A glutamate on a helix of the plasmid stabilization system protein ParE, from unclassified Imperialibacter, lay where the arms of an 88-residue minibinder converged. In the starting model, binder side chains met it by hydrogen bonding, by packing and by pairing of charges.

The target sequence, possibly one domain of the protein, was: MTFEVVIKPDAERDISESAIWYEKKVTGLGRDFLDALETMFLRLETRPLIYQPRYKLVRMAKLKRFPFCVHFTIEKEKIIVHAVLHTKKSPRIWLKRQK

The starting binder was: NAYLQAAIPVLLNEVKKRAKGISEEDFEKAKSAMENVLREFEEENPDDGYYTFASLRKGRRKIKKIASDFLRRYARRRRRRRRRRRRR

Backbone model:
Amino acid sequence: MTFEVVIKPDAERDISESAIWYEKKVTGLGRDFLDALETMFLRLETRPLIYQPRYKLVRMAKLKRFPFCVHFTIEKEKIIVHAVLHTKKSPRIWLKRQK
Amino acid sequence: NAYLQAAIPVLLNEVKKRAKGISEEDFEKAKSAMENVLREFEEENPDDGYYTFASLRKGRRKIKKIASDFLRRYARRRRRRRRRRRRR
């Protein structure tokens, strides 16, 4: 079974800001961050259920090499990515994005 | 789209670091080509509220190819310049 990963505007901005920040720190690190996210999104297309719900219906998948989590929900055959946040960020940030 | 918008400066920074001495004209050509990919993507996907990862991945691949092709051409031009120098 294959899920369609859909990325919300707030999550797109999270990704953009983090990738640019990493690239300013070290040449190539922004690319590595985006590659790590692509790997995670590919995994979510096929095996999203291995990540259990943490709050309400929101699941969290941590990147292997970066201290960031993908916050997502499953709606039928869609994976809705709400946020991509540093692991030390308050969970309340993604609660404000959900309505 | 912020995902593709981030992919461009990330790859341009690598181009600038790897192709030291690149002319401003050549750098702008690479930048413009990448920005054209973004513009074409947004025209093909007019609903800019929600994008699928599959479509964004395809767009990023096009941008990555532009960077790769540019760096190959830059290396060829650099080799020609070294061959035209007649000092030993």

That glutamate was the target's E38, and its binder partners were Y3, F53 and R60. The binder's first helix ran along the target from E12 to R31. A loop and the start of the third helix, binder residues Y50 to F53, followed the target strand from E4 to I7, and the third helix continued past the target's L42, E38 and D35.

All structures were computed, and the effect of each mutation was inferred from a model's assessment of the interface, not measured. Each variant was compared with the parent sequence, the best design up to that point.

With R60F, the binder's engagement with the target was predicted to be preserved. The arginine had packed against the target's L34 and E38 and formed salt bridges with D35 and E38. Phenylalanine kept the packing but gave up the charge pairing, and the binder's Y3 lost its hydrogen bond to E38. New contacts from the binder's V10, L11 and R57 may have compensated. The mutation was not kept.

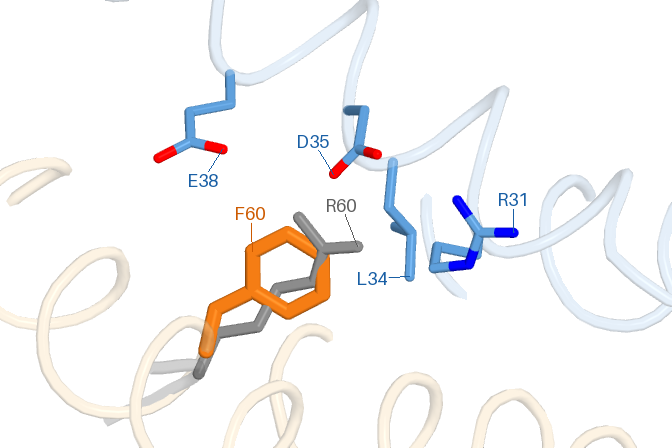
R60F beside the target's R31, L34, D35 and E38, with the old side chain gray, the new one orange and target residues blue. Here and below, any dashes link polar atoms that lie close in one sampled model; the description keeps to bonds found in a majority of the models.

A first look at N1R with Y3R suggested little effect on predicted binding. R1 lost the asparagine's hydrogen bond to the target's E12. R3 only grazed E12, giving up the tyrosine's packing on I15 and L34 and its hydrogen bond to E38. The binder's R57 gained contact with E38, but the contacts did not readily explain why so much loss was tolerated. The parent sequence stood.

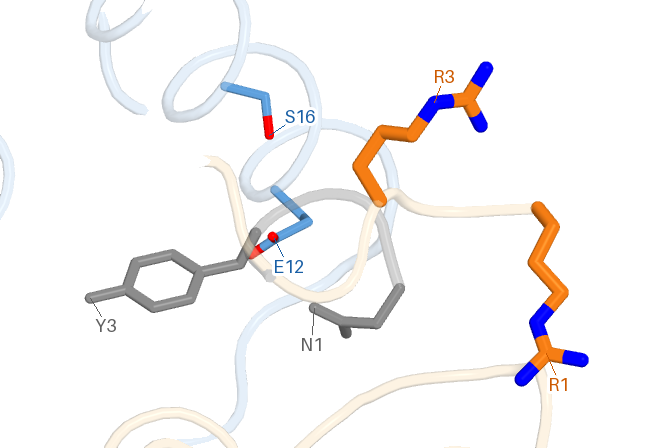
N1R and Y3R near the target's E12 and S16, with the old binder laid onto the new pose.

According to the model, A2W with E14Q probably lowered affinity. Tryptophan extended the alanine's contact with the target's E12 to R13, and its backbone hydrogen-bonded to S16. Q14 still lay against the target's G28 and R31 but, being neutral, lost the salt bridge to R31. Either that loss or the bulk of the tryptophan could have been responsible, and both mutations were dropped.

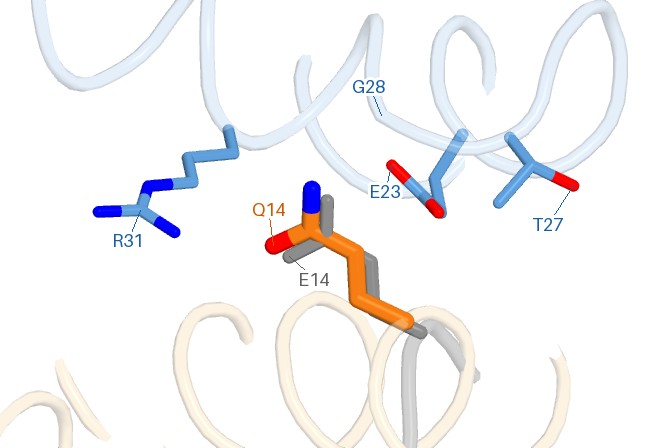
E14Q with the target's E23, T27, G28 and R31.

For the N1S variant, predicted affinity improved. Serine kept the hydrogen bond to the target's E12, so the difference lay with its neighbors: the backbones of the binder's A2 and Y3 now also bonded to E12, and Y3 packed against it. The first turn of a helix has unpaired amide groups that suit a carboxylate, and the small serine may have let this turn settle onto the glutamate. N1S entered the parent sequence.

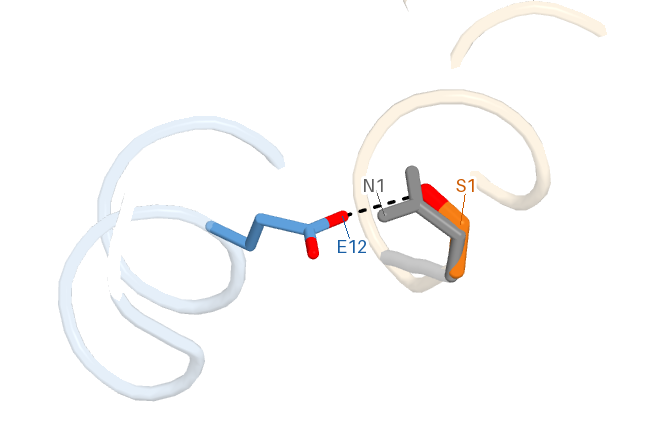
N1S beside the target's E12.

When the binder took on A2L, its modelled engagement stayed about the same. Leucine reproduced the alanine's backbone hydrogen bond to the target's E12 and its packing on E12 and R13, while the binder's E14 lost touch with T27. The larger side chain found no new partner, and the parent sequence was retained.

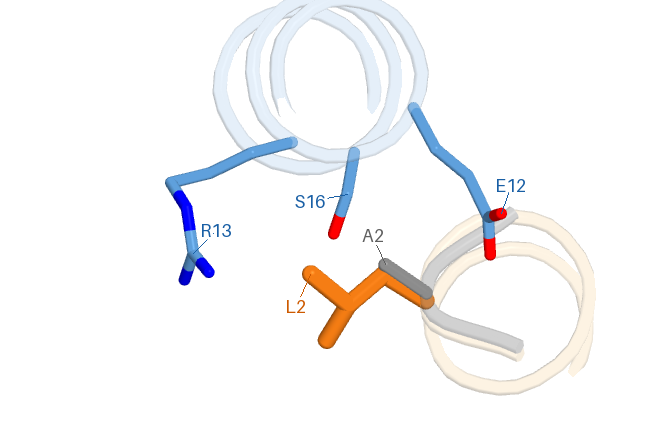
A2L with the target's E12, R13 and S16.

The pairing of N36D and S68M appeared neutral for predicted binding. These positions, in the binder's second and third helices, made no lasting contact with the target before or after. Elsewhere the binder's E14 left the target's T27 and K64 lost its salt bridge to D35, apparently at little cost. Neither mutation was carried forward.

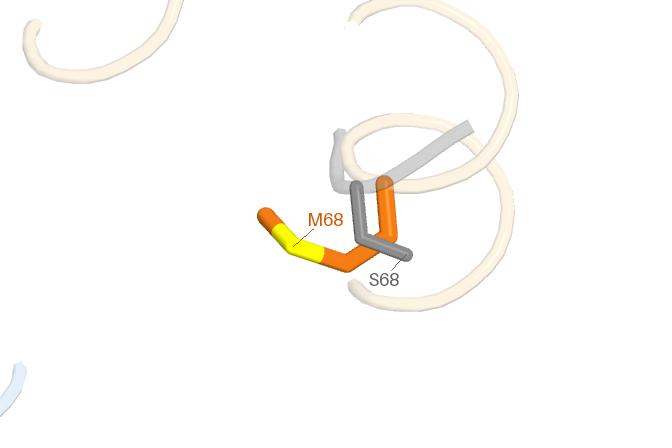
S68M, with no target residue close enough to be drawn.

In the model, A2L with E43R probably did not alter affinity. L2 again matched the alanine's contacts with the target's E12 and R13. Position 43, in the binder's second helix, had no stable target partner with either charge, which probably explained why the reversal went unnoticed. The pair was set aside.

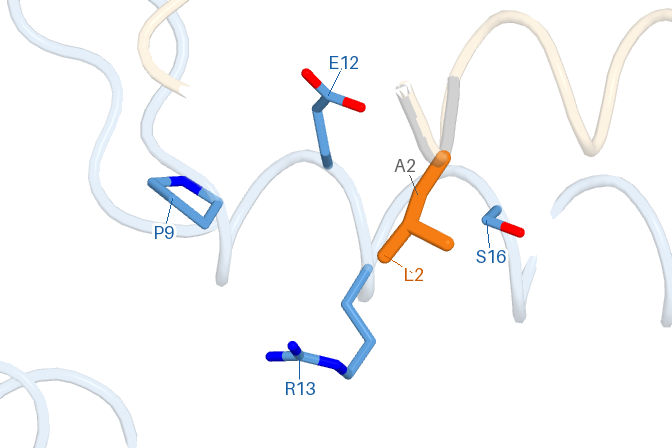
A2L among the target's P9, E12, R13 and S16.

For the variant carrying T52N and A67R, computed affinity declined. In the binder's loop, N52 kept the threonine's packing on the target's E4 and added a hydrogen bond. In the third helix, R67 brought a positive charge near the target's R31, where alanine had made no contact. The binder's L11 gained contact with R31, and A2 lost contact with R13. Repulsion was a possible cause, but this variant could not separate the mutations, and neither was kept.

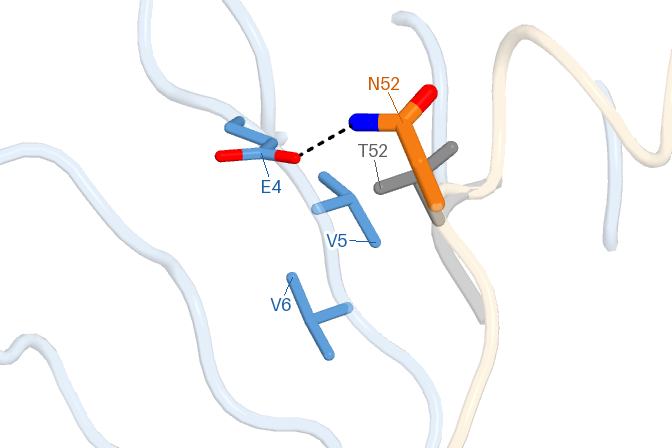
T52N beside the target's E4, V5 and V6.

With A2L and P9E together, engagement was predicted to be enhanced. L2 made the same contacts as alanine. In the binder's first helix, P9 had by then no consistent contact with the target, whereas E9 packed on I20; the binder's V10 meanwhile lost contact with R31. Since A2L alone had been neutral on this parent sequence, P9E was the likelier source of the gain, though it was not tried alone. Proline lacks the amide hydrogen that a helix needs, so its replacement may have steadied the helix while extending its reach. Both mutations entered the parent sequence.

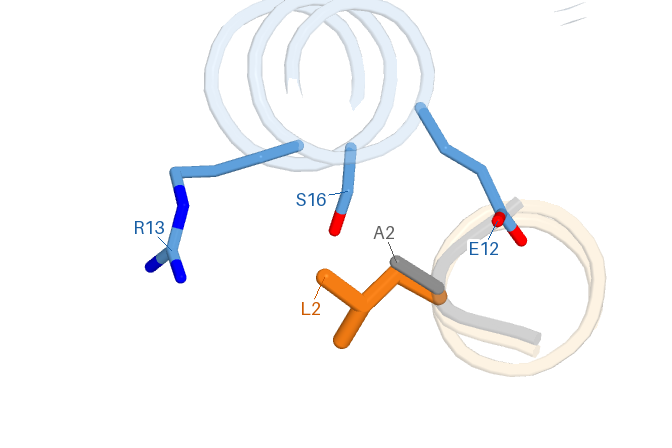
A2L against the target's E12, R13 and S16.

On its own, A67R seemed to leave predicted binding unchanged. The arginine again approached the like charge of the target's R31, and the binder's L11 again packed on R31. That proximity was therefore not enough to cause a decline, at least in this parent sequence. The alanine stayed.

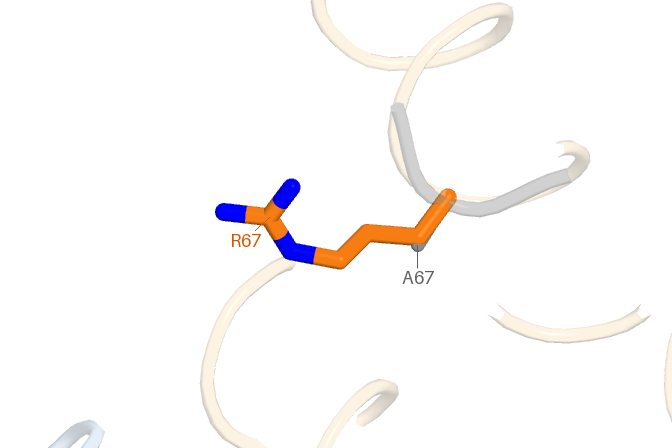
A67R, with no target residue near enough to be shown.

The model indicated that Y50D probably left affinity as it was. Aspartate kept the tyrosine's packing on the target's V6 and K8 and added a salt bridge to K8. Charge pairs at a protein surface often gain little because both partners must shed water, and this one may only have offset the loss of the ring. It was not adopted.

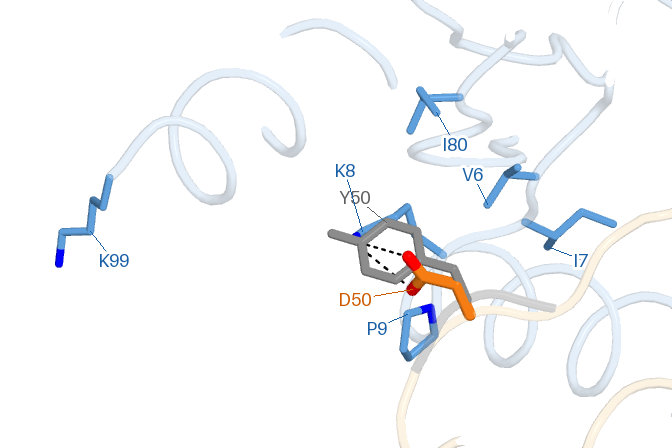
Y50D with the target's V6, I7, K8, P9, I80 and K99.

For G49P combined with Y50D, predicted affinity held steady. D50 again paired with the target's K8. At position 49 of the binder's loop, proline only brushed the target's I7 and P9, as glycine had. The loop evidently accepted a stiffer residue without profiting from it, and the parent sequence remained.

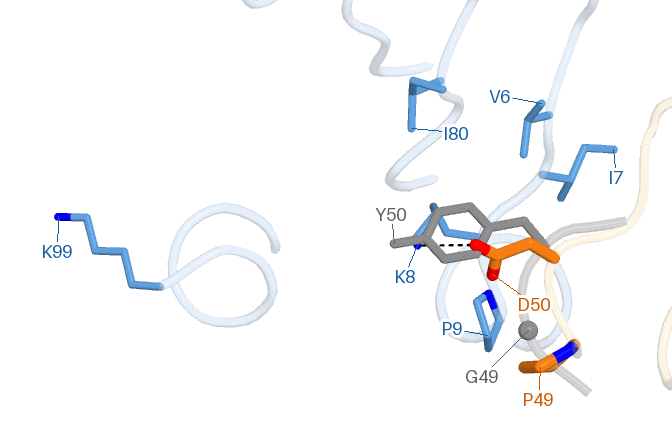
G49P and Y50D near the target's V6, I7, K8, P9, I80 and K99.

Given Y51S and T52N, the binder was expected to engage the target about as well as before. S51 traded the tyrosine's packing on the target's E12 for a hydrogen bond, and N52 made the same trade at E4. The binder's Y50 also reached I80. The main-chain hydrogen bond from position 51 to the target's I7 survived, which may have been why the side chains mattered little. Neither mutation was retained.

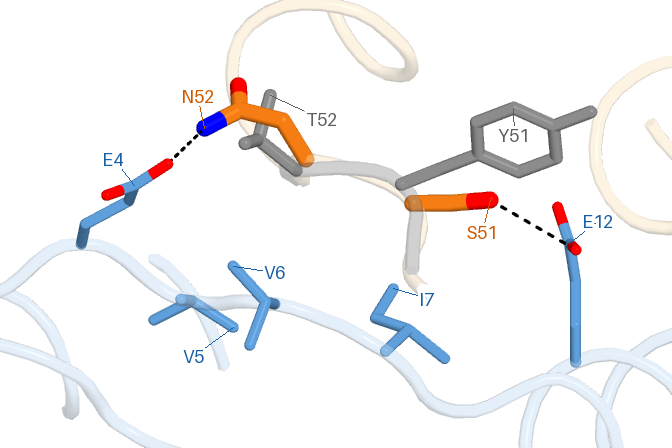
Y51S and T52N along the target's E4, V5, V6, I7 and E12.

Y51S with R57K likewise looked neutral in the prediction. S51 again bonded to the target's I7 and E12. In the binder's third helix, R57 had packed on the target's L42, whereas lysine made only glancing contact with L42 and E38. That packing appeared dispensable here, and the parent sequence was unchanged.

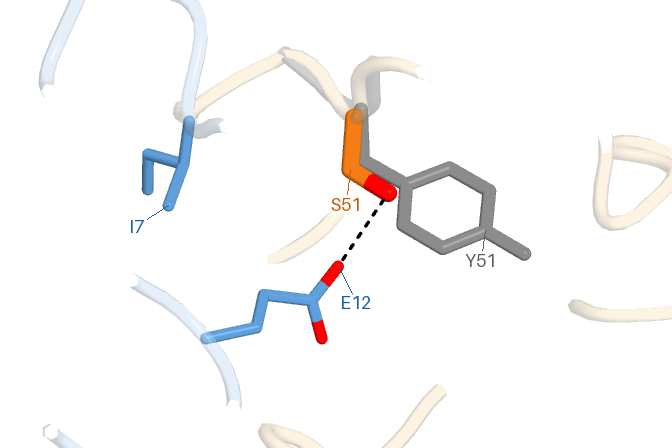
Y51S beside the target's I7 and E12.

By the model's estimate, V10H with R60K lowered affinity sharply. The binder's V10 had nestled against the target's A19, E23 and G30; histidine left them and lay on R31 instead. The binder's A6 and E9 lost I20, and N13 lost its packing on E23. K60 kept a salt bridge to E38, but not the arginine's bridge to D35, its hydrogen bond to the R31 backbone or its packing on L34 and E38.

Alanine and glycine leave a shallow hollow on a helix, and a histidine too large for it may have pried the binder's first helix away. The earlier tolerance of R60F also cast suspicion on V10H, but phenylalanine had kept packing that lysine lost, so either mutation could have contributed. Both were discarded.

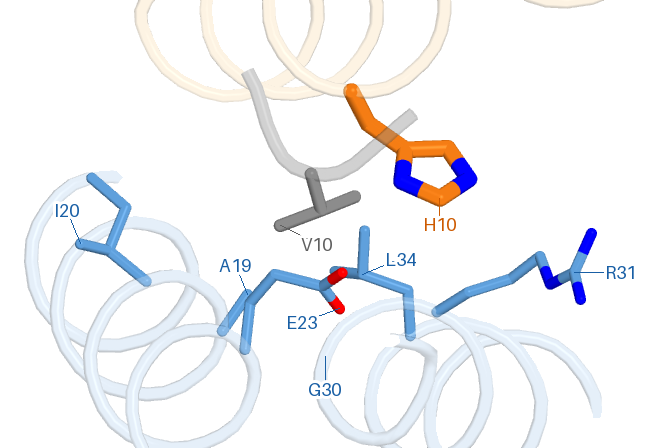
V10H among the target's A19, I20, E23, G30, R31 and L34.

For the N36D and T52N variant, modelled affinity stayed level. The binder's position 36 remained out of contact, and N52 both packed on and hydrogen-bonded to the target's E4. The pair was not kept. T52N and A67R had now each been tolerated apart, so their earlier decline may have depended on their combination or on the older parent sequence.

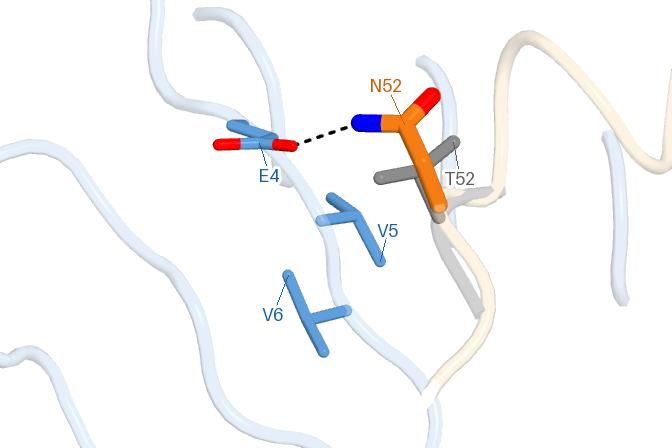
T52N with the target's E4, V5 and V6.

With K16R and Y50D, predicted engagement was maintained. Neither lysine nor arginine at position 16 of the binder's first helix held a contact with the target. D50 once more formed its salt bridge to the target's K8 without evident benefit, and the parent sequence stood.

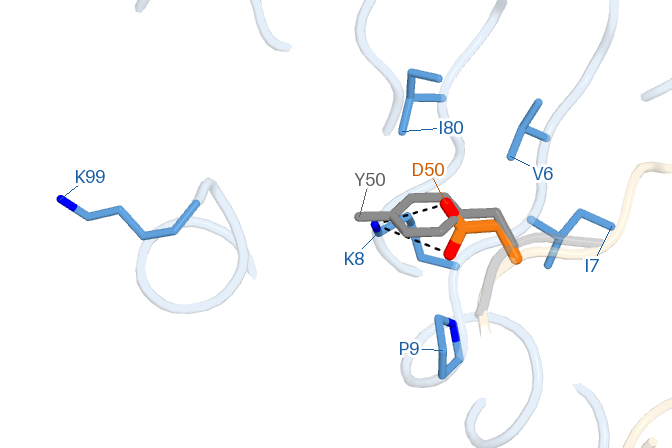
Y50D near the target's V6, I7, K8, P9, I80 and K99.

Taken alone, Y51S appeared to make little difference to computed binding. Serine kept the main-chain bond to the target's I7 and replaced ring packing on E12 with a hydrogen bond. This supported the inference that the position needed no aromatic side chain, although the tyrosine was retained.

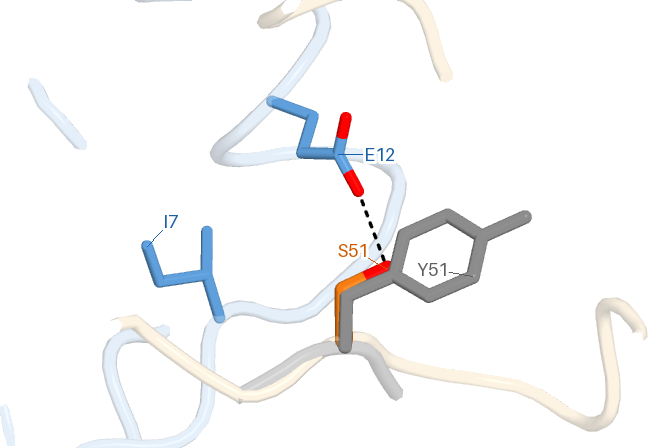
Y51S with the target's I7 and E12.

The best design overall carried N1S, A2L and P9E. Its interface was predicted with confidence, and it ranked far above the starting binder.

Its sequence was: SLYLQAAIEVLLNEVKKRAKGISEEDFEKAKSAMENVLREFEEENPDDGYYTFASLRKGRRKIKKIASDFLRRYARRRRRRRRRRRRR

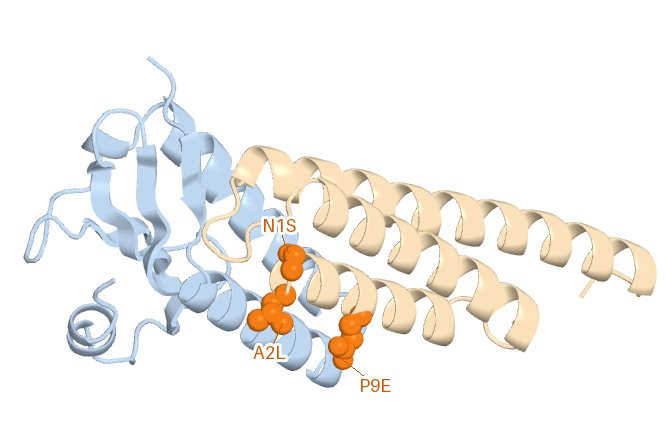
The final complex, with the target pale blue, the binder pale orange and the side chains that differ from the start as orange spheres.

The predictions favored a binder whose first helix began against the target's E12, with serine at position 1 and the backbone of positions 2 and 3 bonded to the carboxylate. Position 2 accepted alanine or leucine. Further along, the favored helix had glutamate rather than proline at position 9, against the target's I20, a compact valine at position 10 over A19 and G30, and glutamate at position 14 opposite R31.

Along the target's strand, the best model relied on main-chain hydrogen bonds from binder positions 51 and 53 to I7 and V5, while positions 49 to 52 generally tolerated substitution. The binder's F53 packed among the target's V5, E38, F41 and L42, though its importance was never tested. Position 60 appeared to suit a side chain large enough to lie on L34 and E38, whether arginine or phenylalanine.

The combinations disfavored were A2W with E14Q, T52N with A67R and, most strongly, V10H with R60K. The cautious reading was to avoid crowding the face of the first helix, to keep the charge opposite the target's R31 negative, and to expect little from extra polar contacts along the loop or from changes away from the interface.